The target was ribosomal RNA large subunit methyltransferase H from Thermosipho melanesiensis, and the binder was a nanobody. All structures and binding effects described here were computed, not measured.

Target sequence: MKIEVIVPGKISKHLKSAFDFYLDKLKRFCDLKISFVRLGGDINKTSKSVILNNEEKEILNKLKGRSFVLLDLYGKQIDSLEFSSLLKNKLLEGNLCFVIGGPLGISENLRRMSEKRISLSKLTFTHEMALILLLEQLFRGFKIINNEKYHY

Starting nanobody: QVQLQESGGGLVQTGGSLRLSCKASGRTSGILITAWSRQAPGKQREFVASIRVSTGETYYSGSVKGRFTVSRDNAKETVYLQMNDLKPEDSAVYYCAALALKLVRSGKKLAVYWGRGTQVTVSS

Computed backbone of the complex, before any changes:
Amino acid sequence: MKIEVIVPGKISKHLKSAFDFYLDKLKRFCDLKISFVRLGGDINKTSKSVILNNEEKEILNKLKGRSFVLLDLYGKQIDSLEFSSLLKNKLLEGNLCFVIGGPLGISENLRRMSEKRISLSKLTFTHEMALILLLEQLFRGFKIINNEKYHY
Amino acid sequence: QVQLQESGGGLVQTGGSLRLSCKASGRTSGILITAWSRQAPGKQREFVASIRVSTGETYYSGSVKGRFTVSRDNAKETVYLQMNDLKPEDSAVYYCAALALKLVRSGKKLAVYWGRGTQVTVSS
Repeated sequence: MKIEVIVPGKISKHLKSAFDFYLDKLKRFCDLKISFVRLGGDINKTSKSVILNNEEKEILNKLKGRSFVLLDLYGKQIDSLEFSSLLKNKLLEGNLCFVIGGPLGISENLRRMSEKRISLSKLTFTHEMALILLLEQLFRGFKIINNEKYHY
Repeated sequence: QVQLQESGGGLVQTGGSLRLSCKASGRTSGILITAWSRQAPGKQREFVASIRVSTGETYYSGSVKGRFTVSRDNAKETVYLQMNDLKPEDSAVYYCAALALKLVRSGKKLAVYWGRGTQVTVSS
């Protein structure tokens, strides 16, 4: 079972141990691939619209026409049981790809192209924290699917 | 290993009904969920309906809710999909799938098993 997450940038040193922890925990459930794409430019030298367009091109190139679930602040806010159901349904489709926007967010074109847009919280998080939260929710979702007690 | 065999596909007119069957064989004791997914030409496979073996709890995609019913005959290791009020957009290859736990050296691993599929064609 393959799951891919596409995200601009990299994982910062101070988040590395949390990232590696969940990545390791997920190995027994799925073939997880985290695809880091190039940032769209220097925010001090390049307009937001150009940065988002450049990141859109990198993300689309990695997607290769696949449908995807977008983590988007303005997406449908879902709880962990709803996330587990989404995960289950996507596993039974045989393909699951998530997209997380970069530091400046996501292009409007990618927002329109997404199959689903979901929000993990009304709070704003950095894209790196959103990645960590996504990995934790994936682990929780698999535990729920397997009828393993983890979610209270 | 789990083997899944679909049957019951065919040609039907708009508004008609079909019943699909999926028989599971092999090492079926680890199956948690049996499901139906479908794939139309040029489209990605989409989830249709599922049933959890232990509880009988069912779940449906929005596009089929109220028209399709999934059920299970535990004694026969068979899951059914009753499809009513069929529409041309329901035309697809229908796949049976099973989400199952299998033992590996590091514990239990979740795996998905697929049938070969059965064609459903809804004519206008």

Numbering runs sequentially along each chain, without an antibody scheme. The starting nanobody sat against a target helix bearing K88, N89, L92 and E93. Its A35, F47, L99 and W114 surrounded target L92, whose backbone was hydrogen-bonded to binder S37, while binder R45, F47 and W114 met target E93. In CDR2, S50 hydrogen-bonded to target K88, and R52 to the backbone of target I145. CDR3 also reached target M1, R28, F142 and N146.

The design L32P/A111K/V112Y scored far below the start. Binder V112 had rested on target M1, while A111 grazed that residue and L32 grazed target I145 and N146. Proline may have distorted CDR1, or tyrosine crowded the methionine, but no reliable pose emerged to show either.

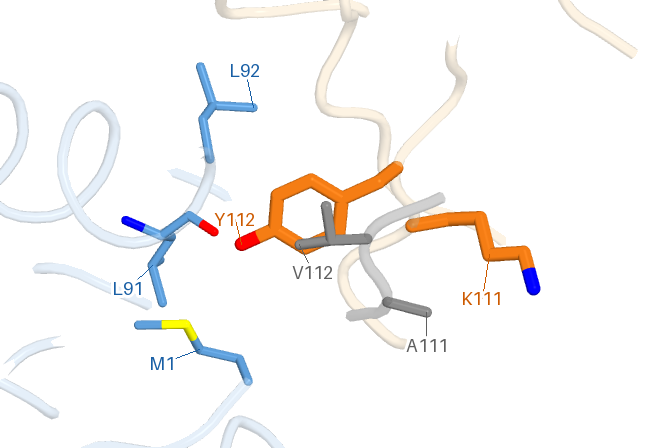
V112Y and A111K near target M1, L91 and L92, with old side chains gray, new ones orange and target residues blue. Dashes in these pictures mark polar contacts in a single prediction; the discussion ignores those that don't recur across predictions.

L32M/I33V/L99F was predicted to bind far more weakly than the start. Binder I33 had lain against target K88, and L99 against target L92. All three replacements stayed hydrophobic, suggesting that shape mattered, although the new contacts could not be established.

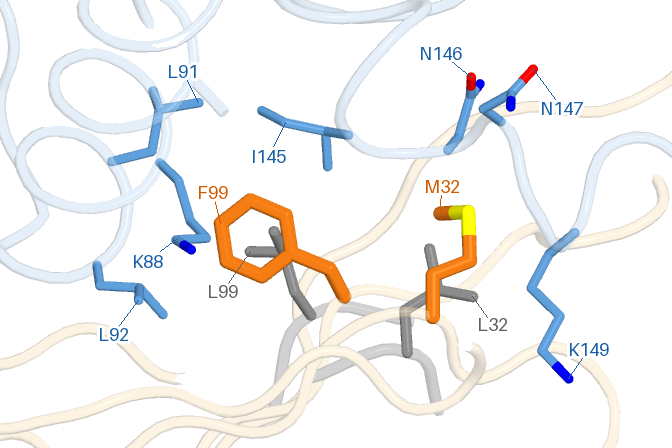
L99F and L32M beside target K88, L92, I145 and N146.

R52I/Y59N was predicted to weaken binding greatly. Binder N59 hydrogen-bonded to target N89, where tyrosine had packed. Isoleucine, however, has no side-chain donor to replace arginine's bond to the target I145 backbone, and it made no lasting contact. Binder S50 also lost its bond to target K88, and L99 and L110 their packing on target L92 and M1, respectively.

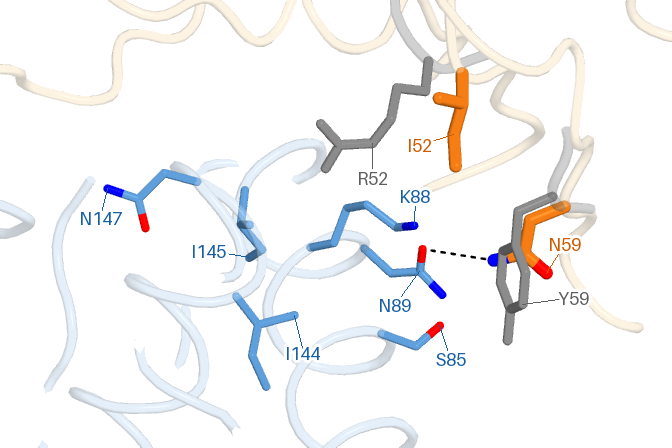
Y59N and R52I with target K88, N89 and I145.

With L32Q/A111I, the design scored below the start. Binder Q32 only brushed target N146 and N147, I111 lost alanine's faint touch on target M1, and L110 stopped packing on that methionine. The edits apparently disturbed CDR3 while adding little.

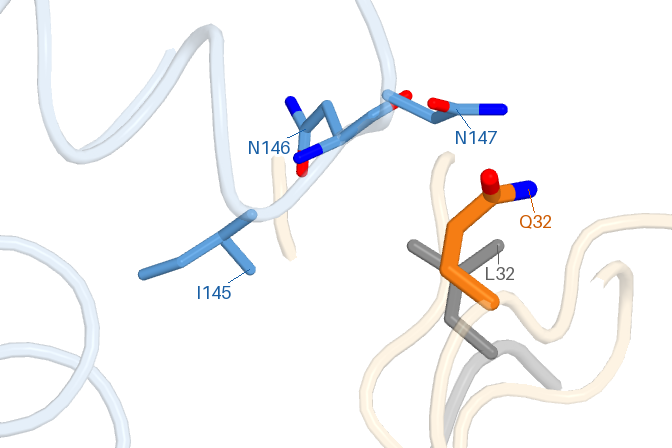
L32Q next to target I145, N146 and N147.

Y59F/L99N/L110S scored far below the start and could not be placed with confidence. Binder L99 had covered target L92, and L110 target M1 and F142, nonpolar surfaces that small polar residues probably suited poorly. The simultaneous loss of the binder Y59 hydroxyl near target N89 left the cause unresolved.

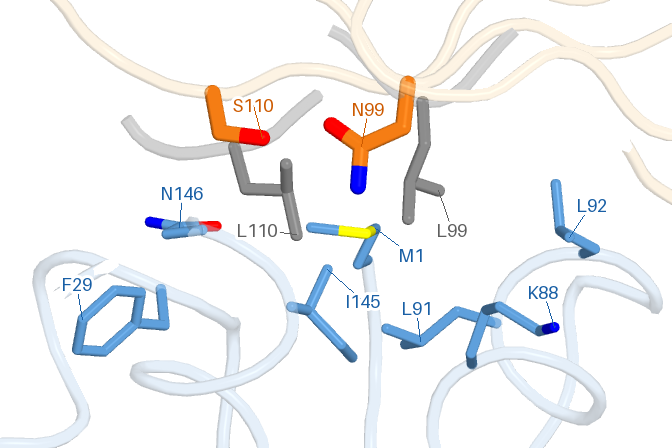
L110S and L99N laid onto the earlier pose, near target M1, F29 and L92.

For S50Q/K109Y, predicted binding was much weaker. Binder S50 had bonded to target K88, and K109 had lain along target R28. Glutamine may have been too long for serine's place, but there was no dependable structure to check. The start remained the working design.

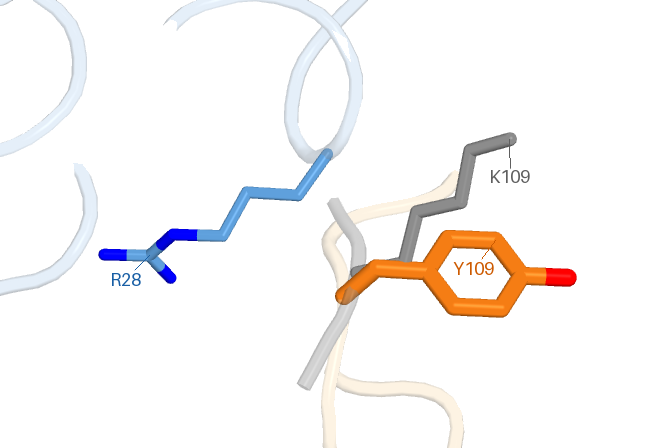
K109Y laid onto the earlier pose, beside target R28.

E57A/L101N/V112I was predicted to bind more tightly and became the working design. In CDR3, N101 hydrogen-bonded to target N146, giving a polar partner to an amide that leucine had merely covered. Binder I112, one carbon larger than valine, kept target M1 and also reached L91. Either gain could have helped, although binder W114 lost its packing on target E93. Position 57 in CDR2 made no stable contact before or after.

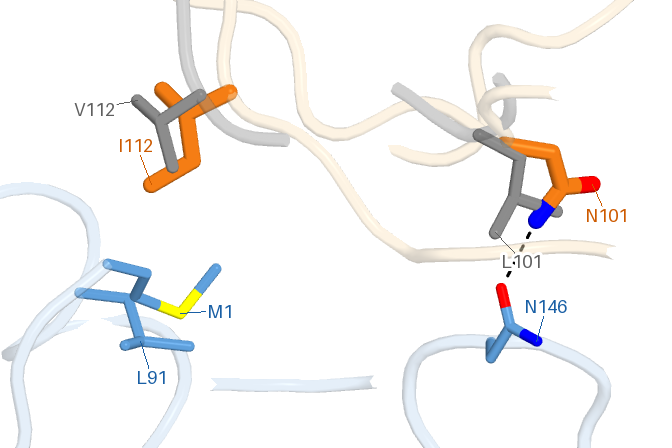
V112I and L101N with target M1, L91 and N146.

A35R/S50T/R52Q scored far below this working design, with no trustworthy pose. Arginine probably overfilled the space where binder A35 met target L92. Threonine added a branch at the site bonding to target K88, and glutamine removed the charge of binder R52, which in the working design paired with target E148 as well as bonding to the I145 backbone.

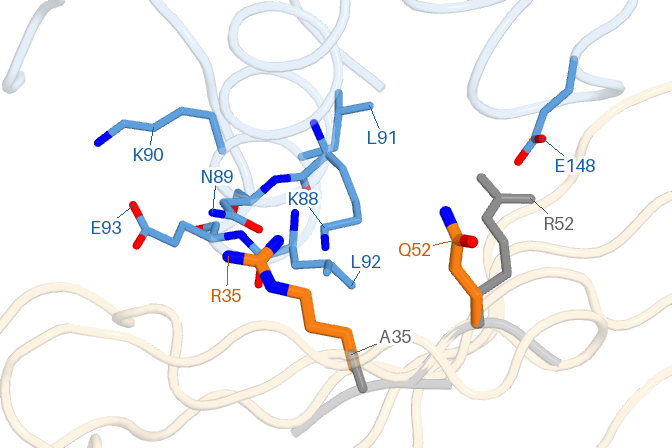
A35R and R52Q laid onto the earlier pose, near target K88, L92 and E148.

S50V/R52Y/Y59R was predicted to weaken binding sharply, and the nanobody shifted. Valine could not keep serine's bond to target K88, and binder Y52 engaged target N89 instead of I145 and E148. Binder R59 formed salt bridges with target E93 and E115 but approached the positive K90. Framework bonds from S37 and Q44 to target L92 and S67 disappeared. The new salt bridges apparently could not make up for the original anchors.

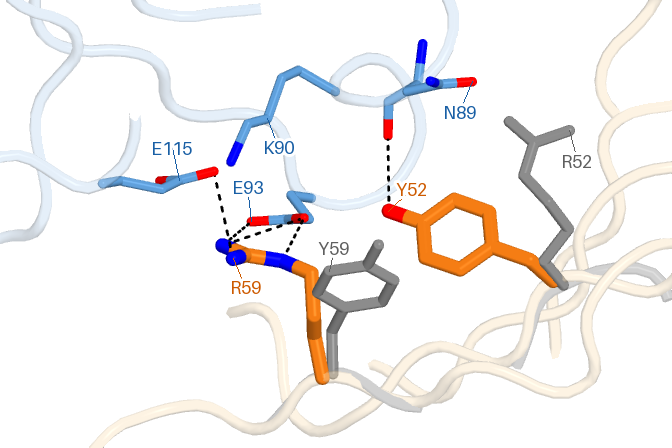
R52Y and Y59R with target N89, K90, E93 and E115, the old binder laid onto the new pose.

Y59R/L110I scored far below the working design, and its placement was uncertain. Binder Y59 had skimmed target S85 and K88, so arginine there may have been repelled by the lysine. Isoleucine, which branches closer to the backbone, may also have spoiled the fit of binder L110 against target F142.

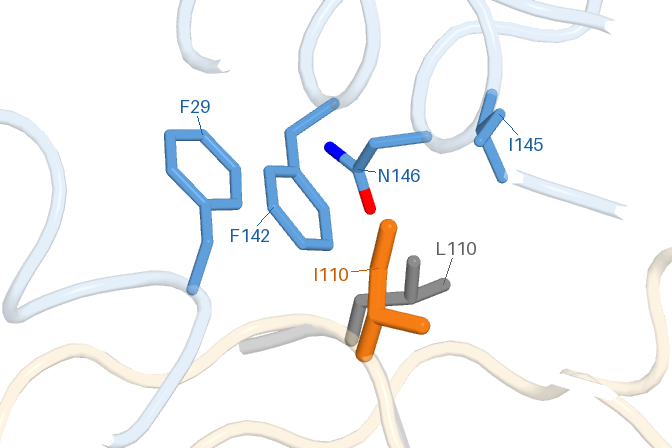
L110I among target F29, F142, I145 and N146.

Y59F/L99F/L110P was predicted to bind much more weakly. No convincing complex was obtained, but an aromatic ring at binder position 99 may have crowded target L92. Proline at 110 removed the leucine facing target F142 and would have constrained the CDR3 backbone.

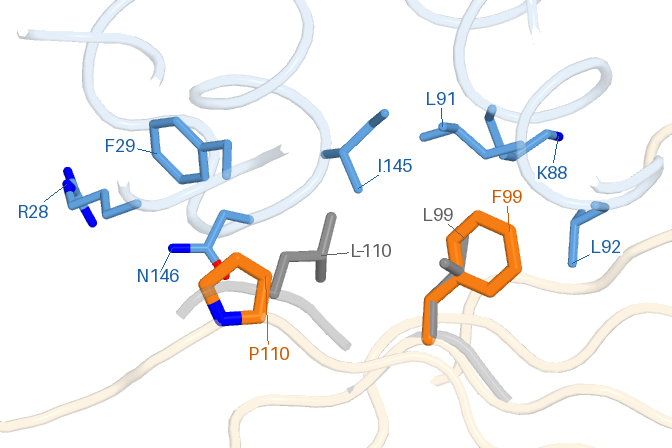
L110P and L99F laid onto the earlier pose, near target R28, F29 and L92.

L99I/V104I scored above the working design, and both edits were carried forward. Binder I99 still packed against target L92, while position 104 stayed out of steady contact. Binder K109 gained a salt bridge with target D31. A subtle adjustment of CDR3 was plausible, since the edited residues' own contacts did not explain the result.

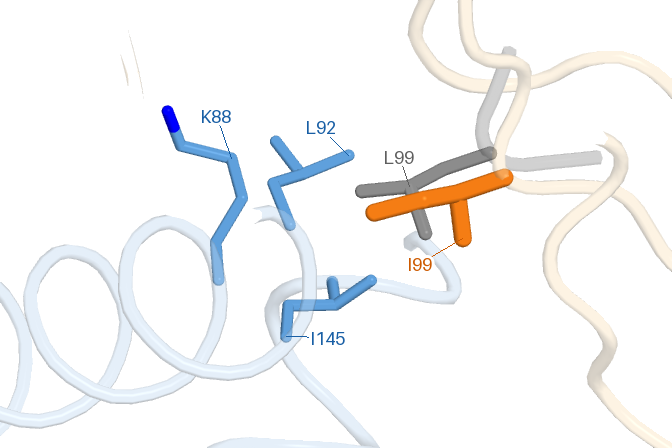
L99I beside target K88, L92 and I145.

G30L/L32N/Y59D was predicted to strengthen binding and became the working design. Where tyrosine had made only glancing contact, binder D59 hydrogen-bonded to target S85 and N89 and formed a salt bridge with K88. A short, negative side chain seemed well matched to this polar, positive patch. In CDR1, N32 kept the packing that leucine had by then made on target N146 and added a hydrogen bond, while L30 made no persistent contact. Binder I112 also reached target L92, though K108 drew near the like-charged target R28. No edit's share was isolated.

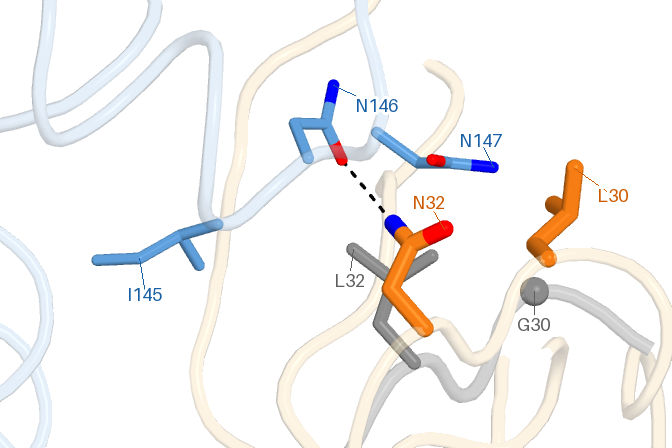
L32N and G30L with target I145, N146 and N147.

D59Y/R105P/I112V scored far below that working design. Restoring tyrosine erased the polar network with target S85, K88 and N89. Binder V112 merely brushed target L91, where isoleucine had packed on M1, L91 and L92, and several framework contacts with target L92 and E93 were lost. Position 105 had no steady partner, but proline there could have reshaped CDR3.

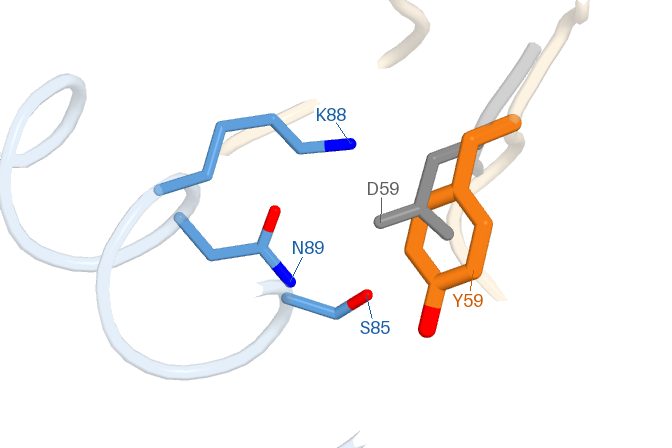
D59Y facing target S85, K88 and N89.

N32G/A97F/L110N was predicted to bind far more weakly and gave no reliable pose. Glycine removed the binder amide that bonded to target N146, and phenylalanine added bulk where A97 had just touched target L92. Binder L110 had nestled among target M1, F29, F142 and N146, a largely nonpolar site that asparagine probably filled poorly.

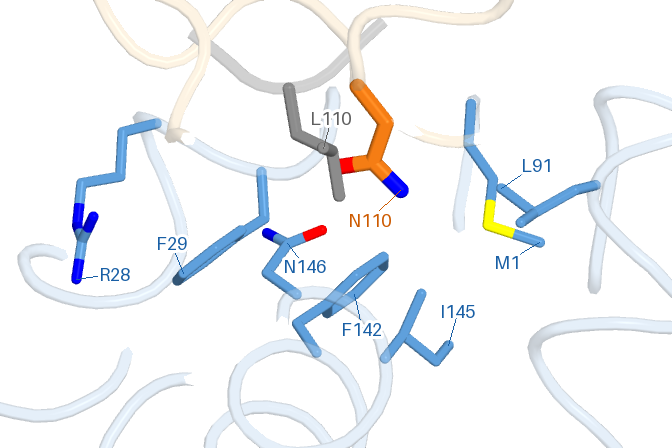
L110N among target M1, R28, F29, F142 and N146.

The best design overall carried G30L/L32N/E57A/Y59D/L99I/L101N/V104I/V112I. It scored far above the start, with a confidently predicted interface.

Final nanobody: QVQLQESGGGLVQTGGSLRLSCKASGRTSLINITAWSRQAPGKQREFVASIRVSTGATDYSGSVKGRFTVSRDNAKETVYLQMNDLKPEDSAVYYCAAIANKLIRSGKKLAIYWGRGTQVTVSS

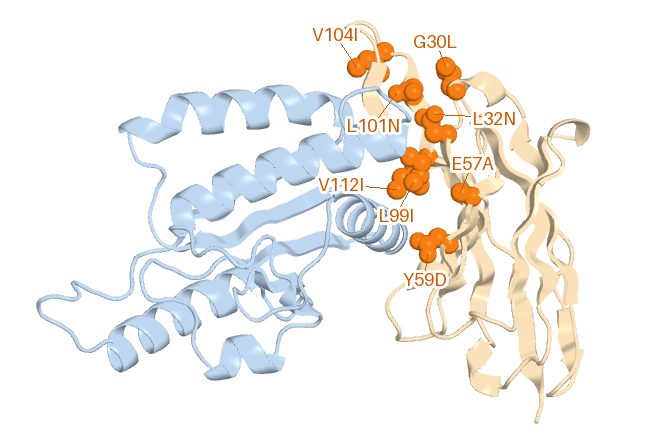
The final complex, with the target pale blue, the binder pale orange and side chains that differ from the start as orange spheres.

The predictions favored a closely fitted hydrophobic center: binder A35, F47, I99 and W114 around target L92, I112 across target M1, L91 and L92, and L110 against target F29 and F142. Around it they favored matched polar partners, with aspartate at binder position 59 for target S85, K88 and N89, and asparagines at 32 and 101 for target N146. The best design also retained binder S37 for the target L92 backbone, S50 for target K88, R52 for the target I144 and I145 backbone, and K109 for target D31.

The predictions disfavored designs with bulky residues at binder positions 35 or 97, phenylalanine or asparagine at 99, arginine at 59, new loop prolines, or replacements for S50, R52 or L110. Because every design combined edits, these preferences for single positions remain inferences.